# Mutating a minibinder against ATP phosphoribosyltransferase

The binder covered a surface near the C-terminus of ATP phosphoribosyltransferase from Staphylococcus saprophyticus subsp. saprophyticus, formed by a helical stretch, a neighbouring strand and the tail of the chain.

Target sequence: MLTVAIAKGRLLKSFITYLKQANEQELVDALEKRERQLLISVGSIQIVLVKGSDVPIYVEQGVADVGIVGSDILEEGNYTINNLVDLPFGDCHFALAAKPETSSFNKIATSYVKTARAYFEAQGIDVELVKLSGSIELACLVEMVDGIVDIVQTGTTLKSNGLVEKDTIKPINAKLITNKQSYFKKSSEIDAFLSTLEVSLIDHR

Starting 82-residue minibinder: MELEVKYNQEEDEIEIELIHKGKKGDDYLKFVFKDLKLKKFQRSRNGYSVADLDVPLEEAKEGIKENVELFLNLVERREKKE

Structure prediction before any mutation:
């Protein structure tokens, strides 16, 4: 049995959409009919649905053999895991966003402090960073901050709140990560799972 | 198919690597041993990530056999398509 930790929210939604395109209806059915379940069994696979920031922890601790998580989360932390495969879904990007009229930045809200700090240091700009766990756009709307650093997929949330992207900071993709022991001891099960996703671990070069 | 066996004197490690050179690129399977333990494991799928391990050789034997079998099956499939 292979245990797979998947980030709840946008990445899970992207994963389900991808599974539909790949004709993996058994997985789609199990995930869509889950209601409030956090632990789902489908054949020889067990799925654990967790907060995105916890996925690498579940994998590192060996509770999950495999994790599906965004590169945004991995870059904010330091984890003893294998980063195995870039997944063909779940792409987005980090952006600096603000009201259209904003021309300078002194105070920035973000839940991605490491990424934001690195960005502004590279620009040579001193800013005060305000760490928030959610509703980052609101901090800019109520003028707590001049701008935000956040992930952006379609830009719909920014647009709905009258914000625009001022800069694209870096791309984000979904990663398949593994527990280091599981990578060695469960290679066969991991390969079977990736074949189910139509993702080749071994590329033609 | 090539087999490379190296002794790394600086780290006191034995490195064993299986390499298949194909038309579209190389495939490899690598094991690193020290003190009768498997210390590192890598295969060519996104091959920059290395599993740092600490598995006694007696416990690692089955996983080594399985990974060798997976690699040989990969090589066979690659050769049929080429």
């Amino acid at each position: 049995m292979l245990t797979v930790a998947i980030a709840k929210g946008r990445l899970l939604k992207s994963f389900i959409t991808y599974l539909k395109q790949a004709n993996e209806q058994e997985l789609v059915d199990a995930l869509e009919k889950r209601e409030r379940q956090l632990l789902i069994s489908v054949g020889s696979i067990q799925i654990v649905l967790v907060k995105g920031s916890d996925v690498p922890i579940y994998v590192e601790q060996g509770v999950a053999d495999v994790g599906i998580v965004g590169s945004d989360i991995l870059e904010e932390g330091n984890y003893t895991i294998n980063n195995l495969v870039d997944l063909p879904f779940g792409d987005c990007h980090f952006a600096l966003a603000a009201k259209p009229e904003t021309s300078s930045f002194n105070k920035i809200a973000t839940s991605y402090v490491k990424t934001a700090r690195a960005y502004f240091e590279a620009q040579g700009i001193d800013v005060e960073l305000v760490k928030l766990s959610g509703s980052i756009e609101l901090a800019c709307l109520v003028e707590m901050v001049d701008g935000i650093v956040d992930i952006v997929q379609t830009g719909t949330t920014l647009k709905s709140n009258g914000l625009v992207e001022k800069d694209t900071i870096k791309p984000i993709n979904a990663k398949l990560i593994t527990n280091k022991q599981s990578y060695f001891k469960k290679s066969s099960e991991i390969d079977a799972f990736l074949s189910t996703l139509e993702v080749s671990l071994i590329d033609h070069r | 198919m090539e087999l490379e066996v190296k002794y790394n004197q600086e780290e006191d490690e034995i490195e064993i690597e299986l390499i298949h050179k194909g038309k579209k690129g190389d495939d490899y399977l690598k094991f690193v041993f020290k003190d009768l333990k498997l210390k590192k494991f890598q295969r060519s799928r996104n091959g920059y990530s290395v599993a740092d391990l600490d598995v006694p050789l007696e416990e690692a034997k089955e996983g080594i056999k399985e990974n060798v079998e997976l690699f040989l099956n990969l090589v066979e499939r690659r050769e049929k398509k080429e």

All structures and binding outcomes described here were predicted by computation, and none was measured.

## 1. Position 46

Mutating N to P at position 46 gave a better predicted binder, which was carried forward. The loop asparagine had rested against target L84 and hydrogen-bonded to its backbone. Proline gave up that bond but touched both L84 and L194, while binder S49 gained contact with target Y183. A rigid, nonpolar ring may have suited these leucines.

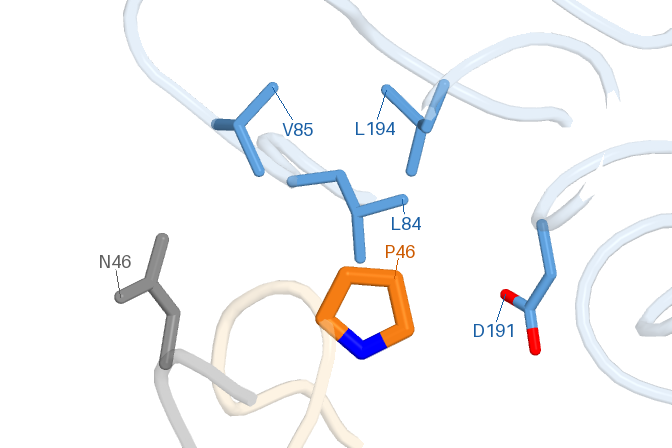
N to P at position 46 near target L84 and L194, with the old binder laid onto the new pose (old side chain gray, new orange, target residues blue). Each close-up shows one of several predicted models, with close polar atoms joined by dashes; the discussion ignores those that don't recur across predictions.

## 2. Position 51

The modelled interaction got stronger with A to V at position 51, and the mutation was kept. On this strand, alanine had touched only target K180, whereas valine also reached N82 and Y183. The fuller packing apparently outweighed the loss of binder V50's backbone hydrogen bond to target K180 and binder S49's packing against target N82.

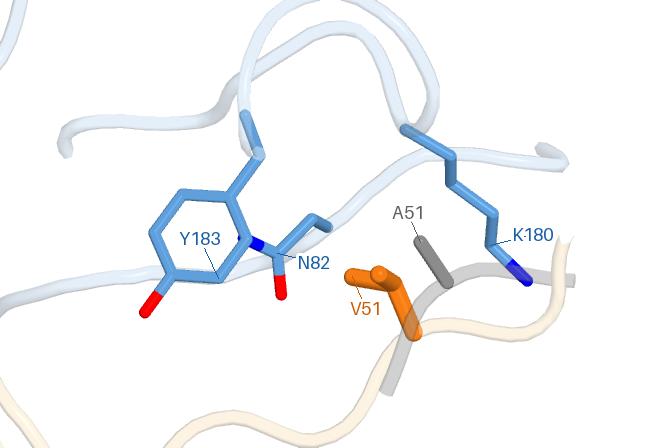
A to V at position 51, with target N82, K180 and Y183.

## 3. Positions 41 and 63

Combining F to Y at position 41 with G to E at position 63 produced a far poorer predicted binder, which was discarded. Binder strand residue F41 had lain against target Y183 and F184, and helix residue G63 had grazed F184. The candidate could not be placed reliably. Polar groups may have been costly beside these aromatic rings, but neither mutation was tested alone.

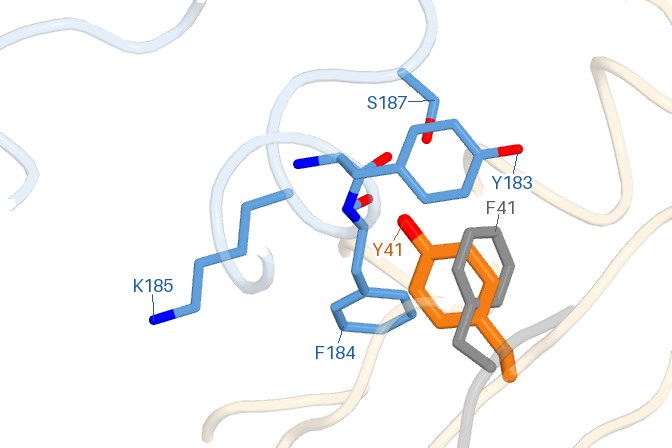
F to Y at position 41, overlaid on the earlier pose beside target Y183 and F184.

## 4. Positions 42 and 70

Together, Q to E at position 42 and L to Y at position 70 strengthened the modelled interaction, giving the best design so far. Binder strand residue Q42 had only brushed target R205, whereas glutamate formed a salt bridge with it. In the binder helix, L70's packing against target S187 and S188 gave way to a marginal tyrosine contact with D191.

The backbone of binder G47 and Y48 also gained hydrogen bonds to target Y183, I202 and D203, while binder P46 left target L194 and L201. The new charge pair was a plausible contributor, although the mutations' effects could not be separated.

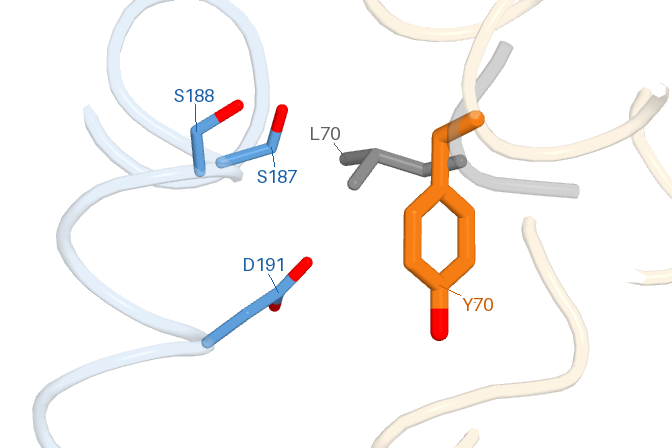
L to Y at position 70, with target S187, S188 and D191.

## 5. Position 63

The candidate with G to Y at position 63 was a better predicted binder and became the best design so far. Glycine had scarcely reached target F184 from the helix; tyrosine lay against both F184 and K185. Binder S49 also gained a backbone hydrogen bond to target Y183. The large ring probably covered surface that glycine had left open.

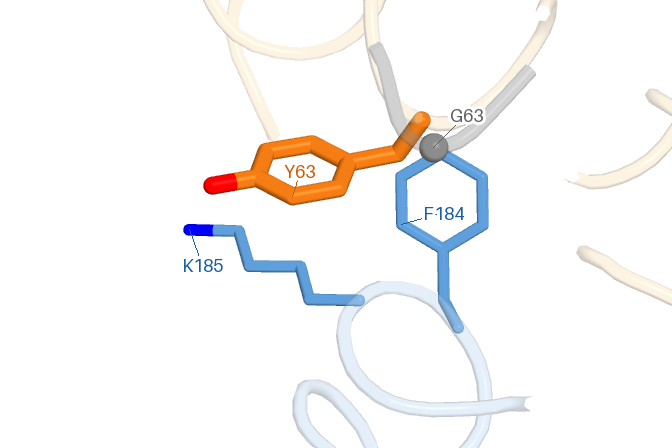
G to Y at position 63, with target F184 and K185.

## 6. Position 28

With Y to E at position 28, the modelled interaction became much weaker, so tyrosine stayed. This strand residue had packed against target H204 and R205 and hydrogen-bonded to the R205 backbone. Glutamate made no lasting contact, and binder R43 lost its salt bridge to target D191. A complementary charge near R205 seemingly could not replace the ring's reach and packing.

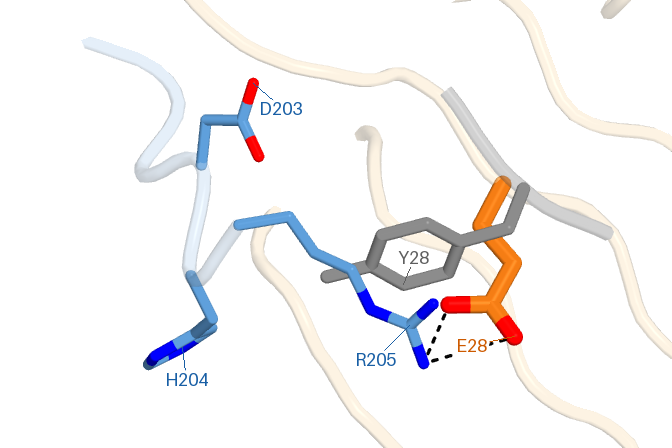
Y to E at position 28, with target D203, H204 and R205.

## 7. Position 53

Changing L to F at position 53 made a far poorer predicted binder, which was set aside. The loop leucine had fitted against target K180, Q181 and F184. No dependable binding arrangement emerged for phenylalanine, whose larger, flat ring may not have fitted that space.

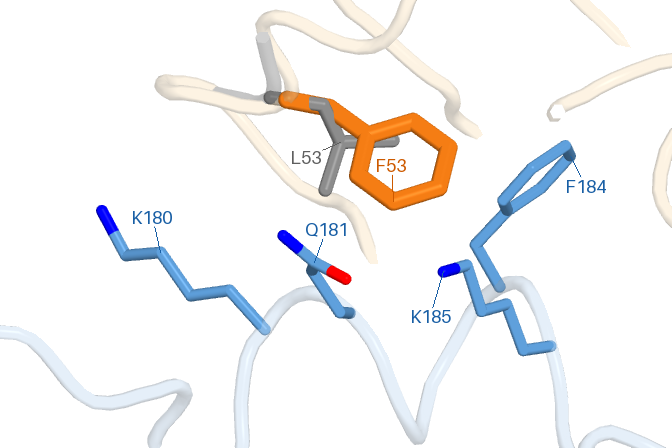
L to F at position 53, overlaid on the earlier pose beside target K180, Q181 and F184.

## 8. Position 45

The mutation R to Y at position 45 greatly weakened the modelled interaction and was dropped. Arginine in this loop had lain against target D203 in a salt bridge, which neutral tyrosine could not form. That loss was a likely cause, though the candidate's position on the target was uncertain.

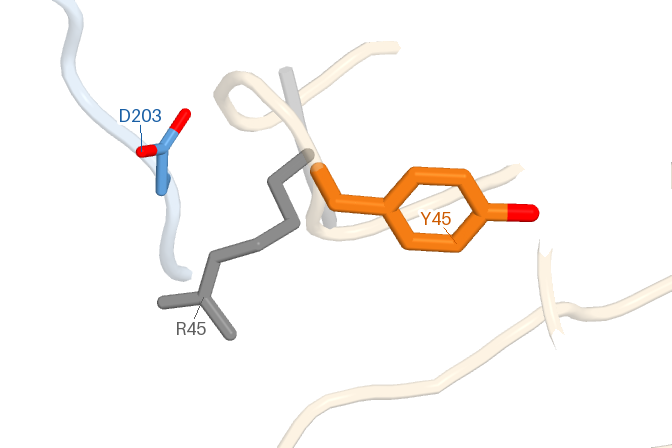
R to Y at position 45, overlaid on the earlier pose beside target D203.

## 9. Position 47

The candidate carrying G to Q at position 47 was a much poorer predicted binder than the best design so far, which was retained. The loop glycine had made backbone hydrogen bonds to target Y183 and D203. Glutamine yielded no trustworthy complex, perhaps because a side chain obstructed this close approach.

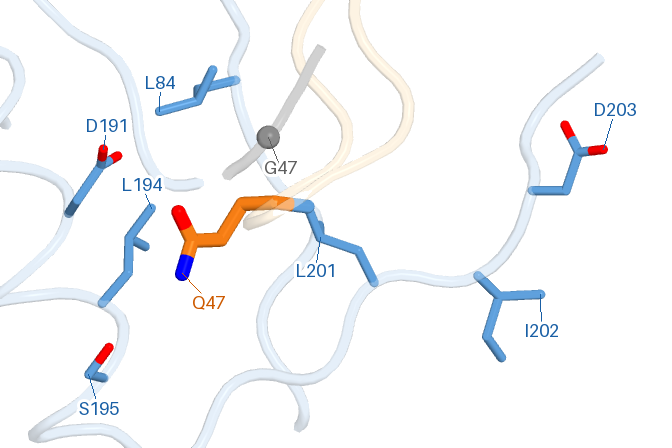
G to Q at position 47, with target L84, L194, L201, I202 and D203.

## 10. Position 44

After S to I at position 44, the modelled interaction was far weaker, and serine was kept. Serine had only skimmed target I202, D203 and H204, and isoleucine held no consistent contact. Binder Y48 lost its packing against target D203, and binder S49 its backbone hydrogen bond to target Y183. The branched side chain may have acted indirectly by reshaping the loop.

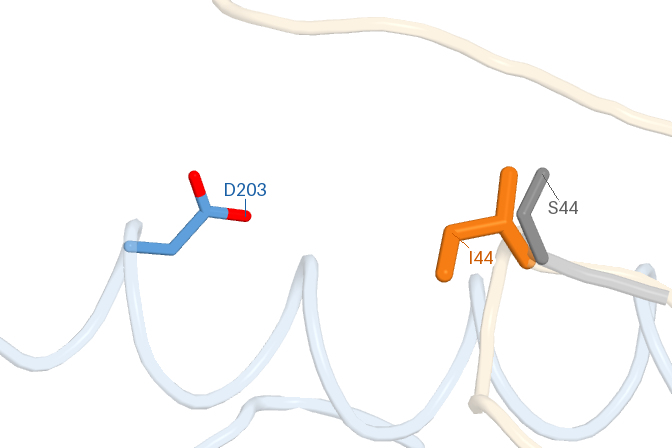
S to I at position 44, with target D203.

## 11. Position 48

Mutating Y to E at position 48 gave a far poorer predicted binder and was not carried forward. The loop tyrosine had lain along target D203, H204 and R205, its backbone hydrogen-bonded to that of I202. The candidate's placement was unresolved, but glutamate removed the aromatic surface and might have been repelled by D203.

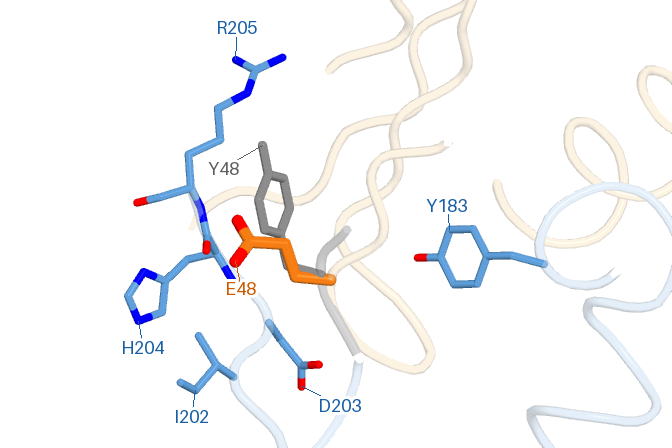
Y to E at position 48, overlaid on the earlier pose beside target I202 through R205.

## 12. Position 47

The modelled interaction got weaker with G to A at position 47, so glycine remained. Its backbone hydrogen bonds gave way to faint contacts with target L84, V85, Y183, L201 and I202. Binder R45 also lost its salt bridge to target D203, and binder Y48 its backbone bond to target I202. Alongside the larger setback with glutamine, this suggested that even a methyl group disturbed the loop's fit.

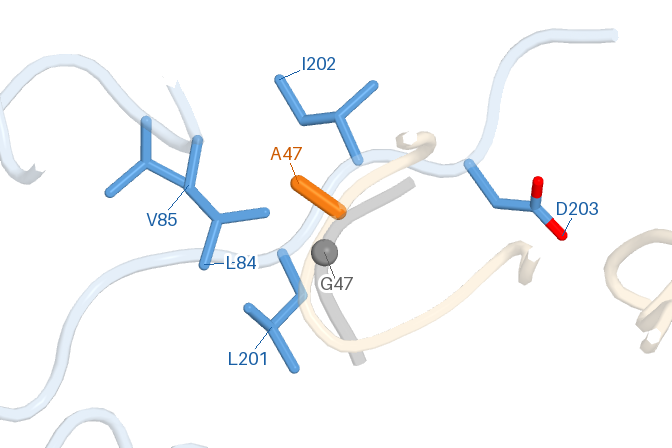
G to A at position 47, with target L84, V85, L201, I202 and D203.

## 13. Positions 51 and 60

Pairing V to N at position 51 with A to V at position 60 produced a much poorer predicted binder, and neither was kept. Binder V51 had contacted target N82, K180 and Y183, while binder A60 met target F184 from the helix. No reliable complex was obtained. Added polarity at 51, crowding at 60, or both could have been responsible.

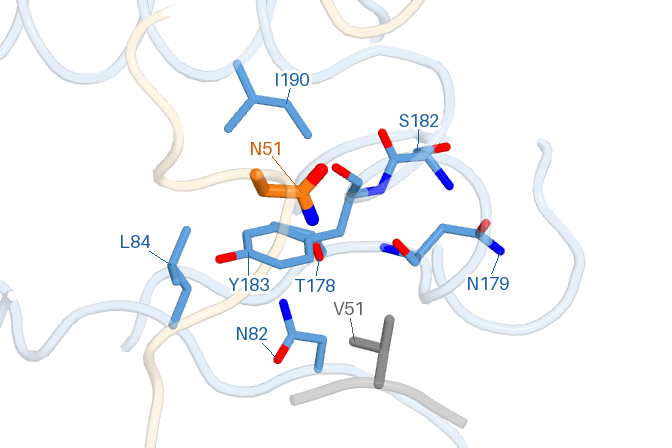
V to N at position 51, overlaid on the earlier pose beside target N82, L84 and Y183.

## 14. Position 42

The charge reversal E to K at position 42 left the modelled interaction much weaker and was rejected. Glutamate's salt bridge to target R205 disappeared, and lysine found no stable partner. Binder E17 and R45 also lost their salt bridges to target R205 and D203, respectively. A positive charge here probably unsettled the pairing around the target's tail.

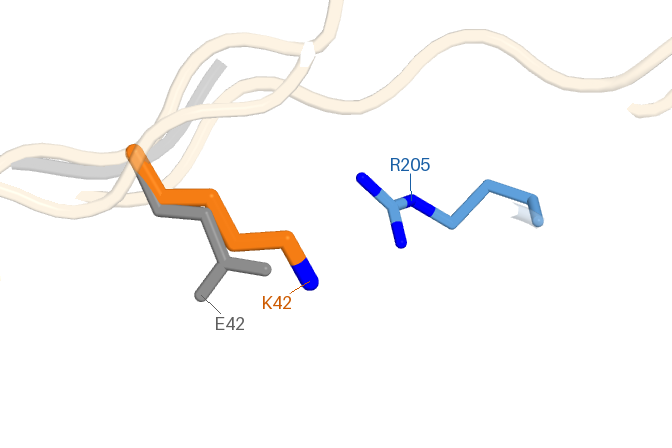
E to K at position 42, with target R205.

## 15. Positions 43 and 44

With R to K at position 43 and S to P at position 44, the candidate was a far poorer predicted binder, and the best design so far stood. Binder strand residue R43 had packed against target Y183 and paired with D191, while S44 lightly touched the target's tail. The prediction gave no convincing arrangement. Lysine's shorter reach or proline's restricted backbone might have mattered, but their effects were not isolated.

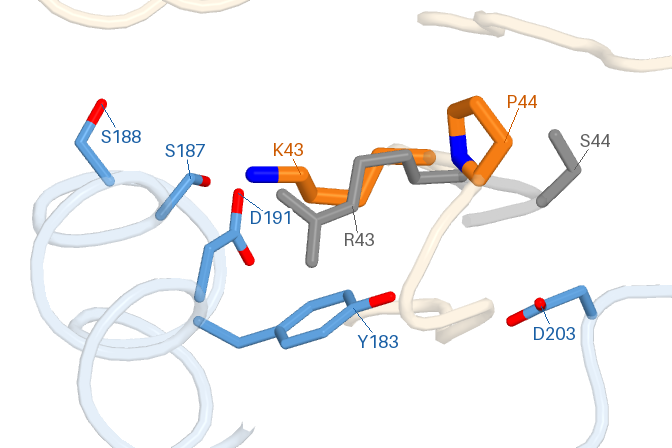
R to K at position 43 and S to P at position 44, overlaid on the earlier pose beside target Y183, D191 and D203.

## The final design

Candidate 5 was the best overall, a far better predicted binder than the start, with a confidently modelled interface. It carried Q to E at position 42, N to P at 46, A to V at 51, G to Y at 63 and L to Y at 70.

Final sequence: MELEVKYNQEEDEIEIELIHKGKKGDDYLKFVFKDLKLKKFERSRPGYSVVDLDVPLEEAKEYIKENVEYFLNLVERREKKE

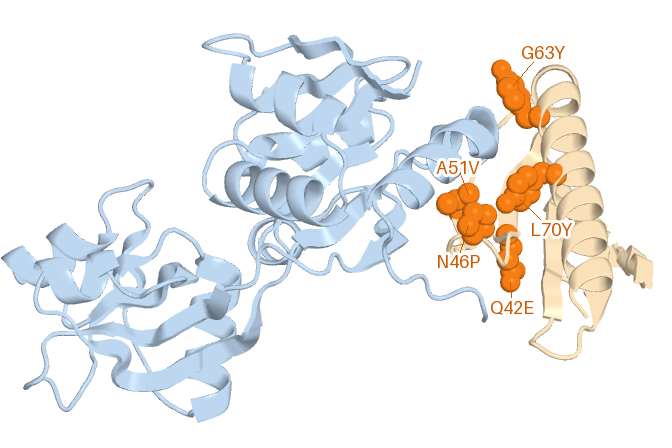
The whole final complex, with the target pale blue, the binder pale orange and side chains that differ from the start as orange spheres.

## What the predictions favored for this target

The predictions favored nonpolar and aromatic cover around target Y183 and F184, supplied by binder L38, F41, V51, L53, A60, Y63 and I64. Added bulk helped with valine at 51 and tyrosine at 63, whereas leucine was preferred over phenylalanine at 53.

At the target's tail, they favored tyrosines at binder positions 28 and 48, and a loop with serine at 44, proline at 46 and glycine at 47. Complementary charges completed the interface: binder E17 and E42 faced target R205, binder R43 and R45 faced target D191 and D203, and binder E59 faced target K185.

The changes to avoid, as modelled, were glutamate at 28 or 48, a positive charge at 42, tyrosine in place of R45, a bulky branched residue at 44 and a side chain at 47. The paired mutations at 41 and 63, 51 and 60, and 43 and 44 were disfavored as combinations, with their individual effects unknown.